Interviewer: The target is an Hpt domain-containing protein, or possibly one domain of it: MASDALEDRIRQIRLRLEGRLGDLIANLDAALASAPADAAPEGAFDLYTRLHNVSGSAGPVGLPEVGDAARALEELLTPWLKGGPALDGWREAFDGLKAAVAAGSR

The starting minibinder is: SEKEELREEIEDSLHEMLDFIDYVTNGEFPAFSKRTFKKYDESYEDLFILLKELEEELEEEEEN

The two are predicted to dock like this:
Amino acid sequence: MASDALEDRIRQIRLRLEGRLGDLIANLDAALASAPADAAPEGAFDLYTRLHNVSGSAGPVGLPEVGDAARALEELLTPWLKGGPALDGWREAFDGLKAAVAAGSR
Amino acid sequence: SEKEELREEIEDSLHEMLDFIDYVTNGEFPAFSKRTFKKYDESYEDLFILLKELEEELEEEEEN
Repeated sequence: MASDALEDRIRQIRLRLEGRLGDLIANLDAALASAPADAAPEGAFDLYTRLHNVSGSAGPVGLPEVGDAARALEELLTPWLKGGPALDGWREAFDGLKAAVAAGSR
Repeated sequence: SEKEELREEIEDSLHEMLDFIDYVTNGEFPAFSKRTFKKYDESYEDLFILLKELEEELEEEEEN
């Protein structure tokens, strides 16, 4: 049904996205670990934008669990856009993203 | 159809991604790093090309 060309395009996009996930998780981990209790960490806006990219693009290319987990974390990091701290529950959401990414790589 | 559902999903993703860029470029936010903006734009372009290829296949199916 779907052409080989369409499937190849989806796979190509998925592989590029997957190639960026490890660095994103490492940088989020460092930022969340070093963040002040009442403020956003250094580089938060840039990291939020990278996370939003994943939440918006992962589903269509066959990574819906990754996309959903990225969205869940992103919603708790919204205060970063204006210099505020992550909302309660971010640790569980971040664990969820790490789990989704690990499952996709197996 | 599965293709029509995928088209709608891609369209939704593209709208959401563009809305974010519009939001942050019209507000008083820090500038993106050039690398982050470039990667975001590349992801948008990837989905846009995918959408156009999908629309071509849907149109061909209607002609047959």

Where do they meet?

Designer: The binder lays two helices and their connecting loop across a mostly helical site. Its first helix runs from target P60 past H52 toward F45, its loop covers target F45 and D46, and its second helix returns past target N53, R20, R16 and R9. All structures and binding outcomes here are predictions from modeled complexes, not measurements.

Interviewer: The first round is D46->S. Binder D46 rests against target I13 and forms a salt bridge with R16. True or false: the variant would outperform the parent sequence, our best design so far.

Designer: False, it is predicted to underperform by a wide margin. The serine holds no lasting contact, and the binder settles into a different pose. The salt bridge may help position this particular parent.

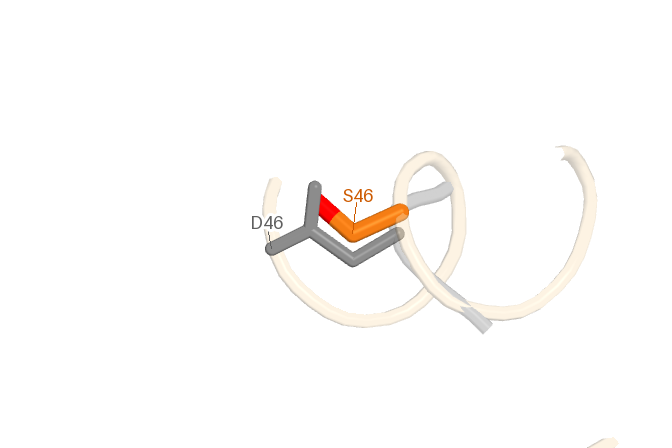
D46->S, with the old binder overlaid on the new pose and no target residue near enough to draw; old side chains are gray, new ones orange, and target residues, where shown, blue. Dashes in these pictures mark polar contacts in a single prediction; the description keeps to bonds found in a majority of the models.

Interviewer: Binder Y40 lies against target T49, H52 and N53. How would you rate Y40->H?

Designer: Most likely very harmful to predicted binding. Histidine only grazes target H52 and N53, so the smaller ring probably fills this space poorly. Binder I49 reaches target R9, but binder P30 leaves target F45, and binder K39 sits near the like-charged target R50.

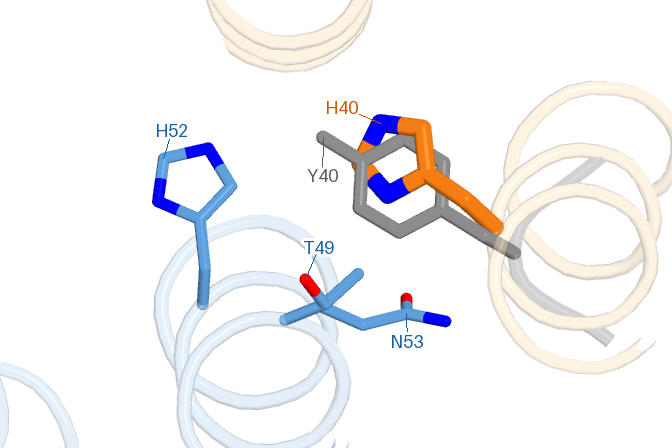
Y40->H, with target T49, H52 and N53.

Interviewer: Binder L47 touches target S57. Should L47->K be considered a gain-of-binding variant?

Designer: No, it shows a large predicted loss. Lysine finds no stable partner and the pose changes. A charged side chain is presumably a poor replacement for a hydrophobic one tucked against the target.

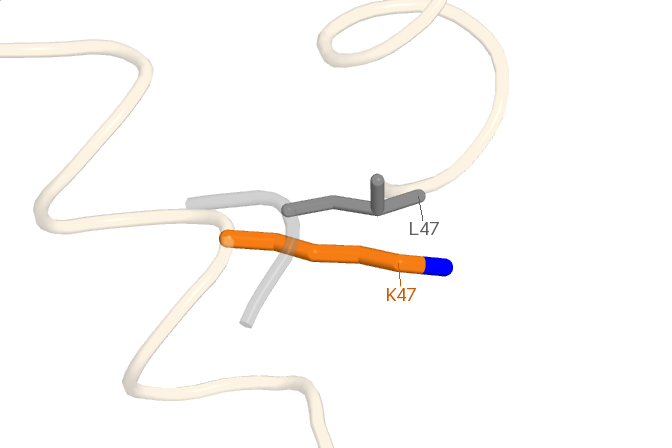
L47->K, with the old binder overlaid on the new pose and no target residue near enough to draw.

Interviewer: Binder K39 just brushes target N53. Is K39->Q likely to gain or lose affinity?

Designer: It is predicted to gain, and it becomes the parent sequence. Glutamine lies against target R20 and makes a hydrogen bond to N53 involving the backbone. Binder E42 gains a salt bridge with target R20, and binder I49 meets target R9. Removing a positive charge near target R20 and R50 plausibly lets this helix settle closer.

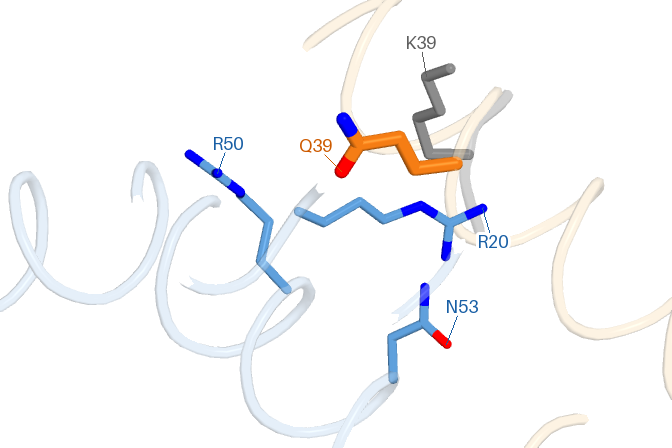
K39->Q, with target R20, R50 and N53.

Interviewer: In the loop, binder S33 hydrogen-bonds to target D46 through both backbone and side chain. Would S33->A give a stronger or weaker binder?

Designer: Much weaker, by prediction. Alanine touches target F45, but both hydrogen bonds disappear. Despite added contacts along the first helix, binder F32, T36 and Q39 lose their hold on target T49, R50 and R20, respectively. The serine appears to anchor this whole stretch.

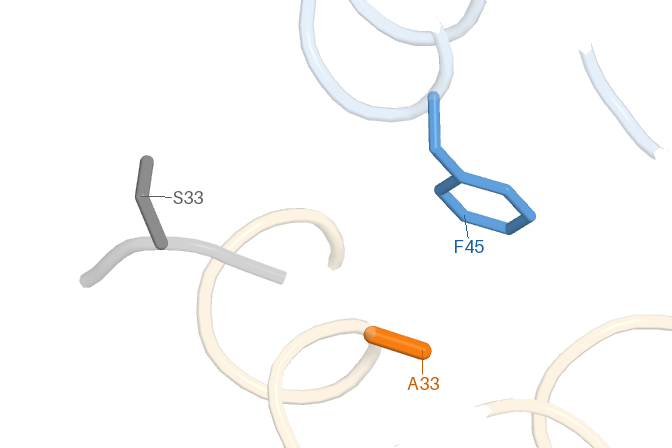
S33->A, with the old binder overlaid on the new pose and target F45 drawn.

Interviewer: Back to binder D46, beside target I13 and bridged to R16. True or false: D46->E would beat the parent sequence.

Designer: False, the two are predicted to tie. Glutamate keeps both interactions and also leans against target R16. The flexible arginine can probably accommodate either length of acid.

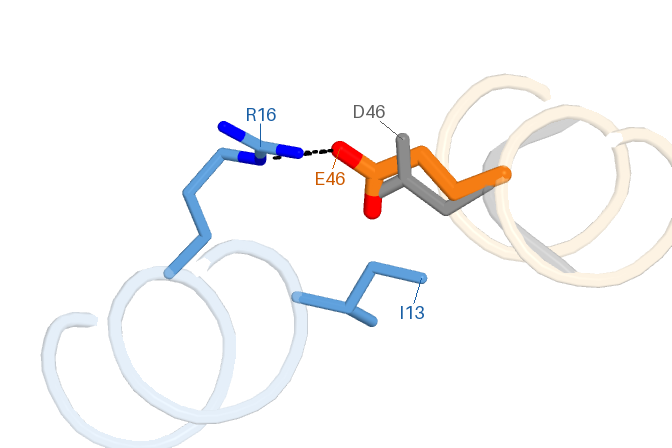
D46->E, with target I13 and R16.

Interviewer: Binder E53 lies along target R9 and forms a salt bridge with it. What is your rating of E53->D?

Designer: Most likely neutral for predicted binding. Aspartate gives up the packing but retains the salt bridge, which suggests that charge matters more than length here. Binder F20 also loses touch with target L81, at no apparent cost.

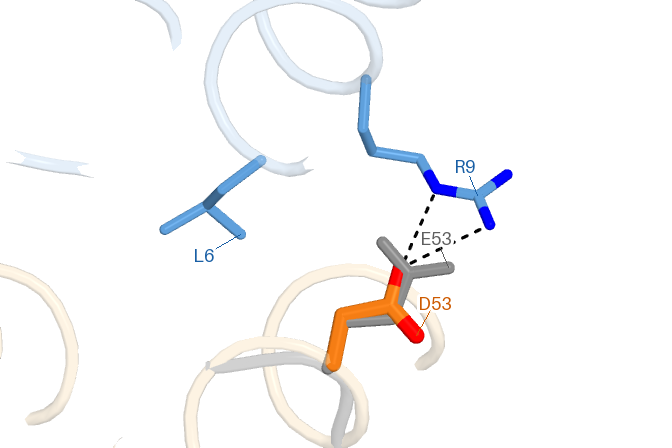
E53->D, with target L6 and R9.

Interviewer: Binder S13 hydrogen-bonds to the backbone of target G56. Does S13->H count as a gain of binding?

Designer: No, it is predicted to lose binding. Histidine rests on target G56 and S57 without that hydrogen bond, and binder Q39 loses its bond to target N53. Glycine leaves the target's backbone exposed, and a small hydroxyl probably suits such a close approach better than a ring.

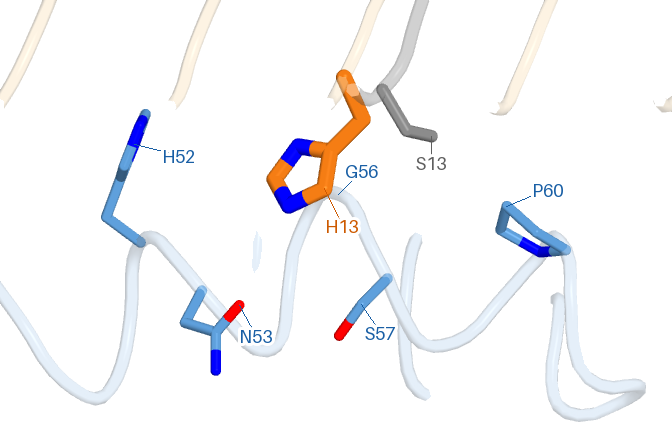
S13->H, with target H52, N53, G56, S57 and P60.

Interviewer: Now assess S33->Y, replacing the binder serine that bonds to target D46. Does affinity rise or fall?

Designer: It is expected to fall sharply. Tyrosine contacts target F45, but the bonds to D46 are gone, and binder P30, F32 and T36 each lose a contact. Its hydroxyl presumably sits too far out to stand in for serine's.

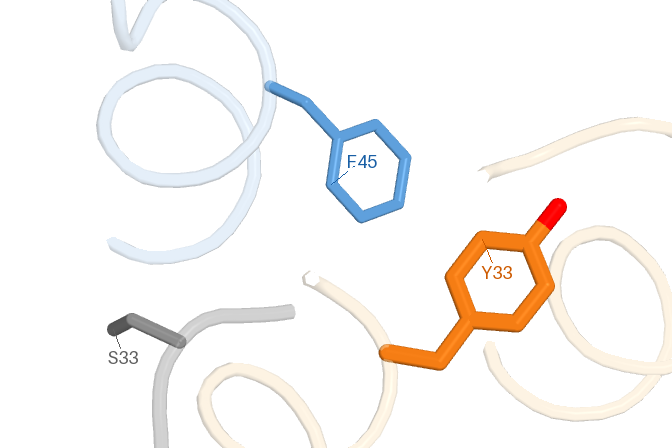
S33->Y, with the old binder overlaid on the new pose and target F45 drawn.

Interviewer: And S33->K, trading those same hydrogen bonds to target D46 for a positive side chain: stronger or weaker?

Designer: Far weaker in the prediction. Despite the opposite charges, lysine forms no lasting contact, and binder P30, T36 and Q39 each lose one. All three replacements break the bonds to target D46 and separate binder T36 from target R50, which points to a need for serine's short-range geometry.

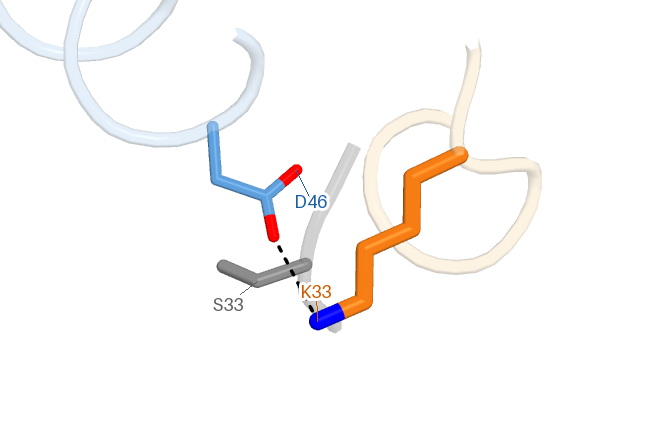
S33->K, with the old binder overlaid on the new pose and target D46 drawn.

Interviewer: Binder P30 sits against target F45. True or false: P30->I would outperform the parent sequence.

Designer: False, it is predicted to underperform. Isoleucine still touches target F45, but binder F20 and F29 lose target L81, and binder I49 loses target R9. Proline's rigidity may shape the loop so that its neighbors land well.

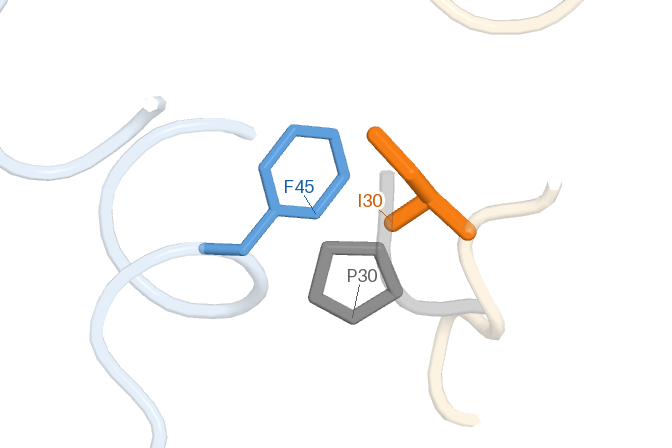
P30->I, with target F45.

Interviewer: Binder F32 contacts target F45 and T49. How does F32->L rate?

Designer: Most likely beneficial for predicted binding, so it joins Q39 in the parent sequence. Leucine keeps both contacts, while binder M17 gains target N53 and binder F20 loses target L81. The smaller hydrophobic side chain may seat more easily, though the contacts do not clearly explain the gain.

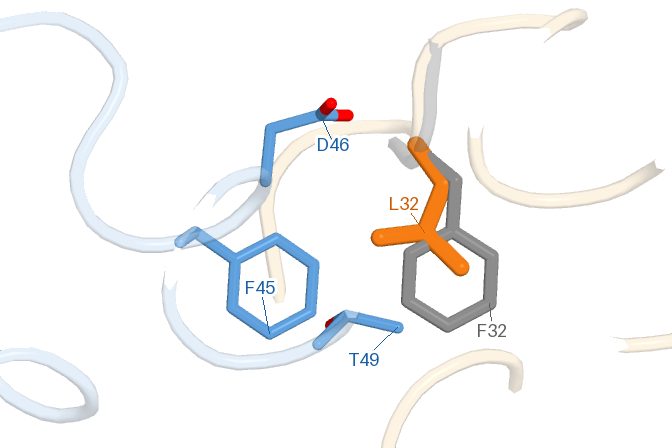
F32->L, with target F45, D46 and T49.

Interviewer: On this new parent, binder Y40 still meets target T49, H52 and N53. Is Y40->H a gain-of-binding variant here?

Designer: No, it again loses predicted binding, though less severely. Histidine only skims target N53. Binder Q39 gains a hydrogen bond to target R50, but binder M17 and L47 lose target N53 and P60, respectively. Both rounds suggest that tyrosine's greater reach is useful.

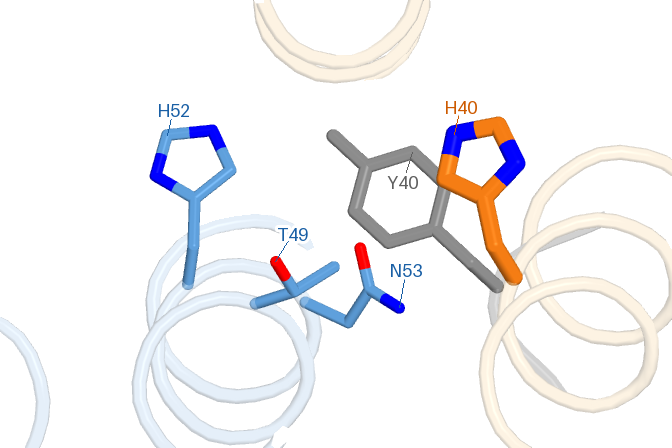
Y40->H in the newer parent, with target T49, H52 and N53.

Interviewer: D46->S also returns, replacing the binder aspartate that touches target I13 and pairs with R16. Is it likely to gain or lose affinity?

Designer: Likely neither; predicted affinity holds. This time serine stays against target I13 and hydrogen-bonds to R16. Binder Q39 adds a hydrogen bond to target R20, while binder L47 loses target P60. Perhaps the two retained substitutions steady the pose enough to make the salt bridge dispensable. A substitution's effect can depend on the sequence around it.

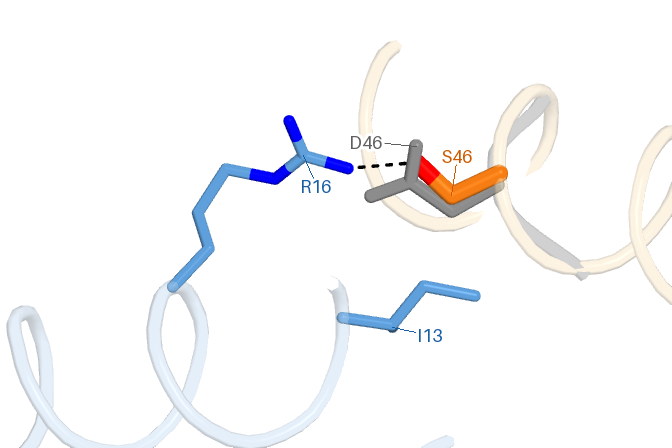
D46->S in the newer parent, with target I13 and R16.

Interviewer: Binder E9 rests on target P60. Would you call the E9->D variant stronger or weaker?

Designer: Neither; it is predicted to be comparable. The shorter aspartate hardly reaches target P60, and binder L47 loses that residue too. Those particular contacts apparently contribute little.

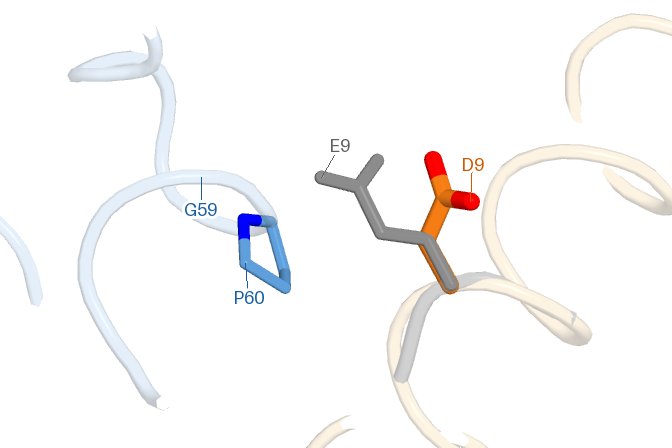
E9->D, with target G59 and P60.

Interviewer: Binder N64, at the end of the chain, has no consistent contact with the target. True or false: N64->Q would do better than the parent sequence.

Designer: False, the prediction is a tie. Glutamine makes no lasting contact either, as one might expect of a conservative substitution off the interface. Binder L47 again slips from target P60 without evident penalty.

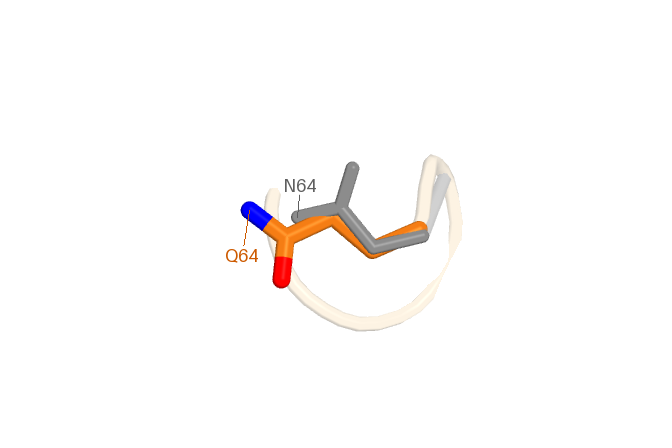
N64->Q, with no target residue near enough to draw.

Interviewer: Which design comes out best overall?

Designer: The one carrying K39->Q + F32->L, which is predicted to bind better than the start and has a confidently modeled interface. Its sequence is: SEKEELREEIEDSLHEMLDFIDYVTNGEFPALSKRTFKQYDESYEDLFILLKELEEELEEEEEN

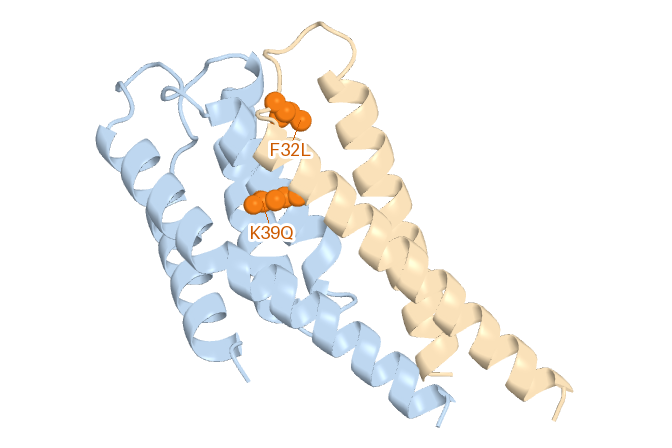
The whole final complex, with the target pale blue, the binder pale orange, and the substituted binder side chains L32 and Q39 as orange spheres.

Interviewer: So what does this target want from a binder?

Designer: The predictions favor small serines at binder positions 33 and 13, hydrogen-bonding to target D46 and the backbone of target G56. Around target F45 and T49, they favor a hydrophobic loop with proline at 30 and leucine over phenylalanine at 32. They prefer tyrosine to histidine at binder 40, against target T49, H52 and N53, and leucine to lysine at 47, against target S57. Binder F20 and L50 also pack broadly in the model, although no round tests them.

Along the target's arginines, the predictions favor neutral or acidic partners: glutamine at binder 39 near R20, either acid at 53 for R9, and either acid at 46 for R16, where serine is tolerated only in the final background. Binder 9 and 64 accept conservative substitutions. The things to avoid are lysine at 39 or 47, a bulky ring at 13, a smaller ring at 40, and giving up the loop's proline or its serine anchor.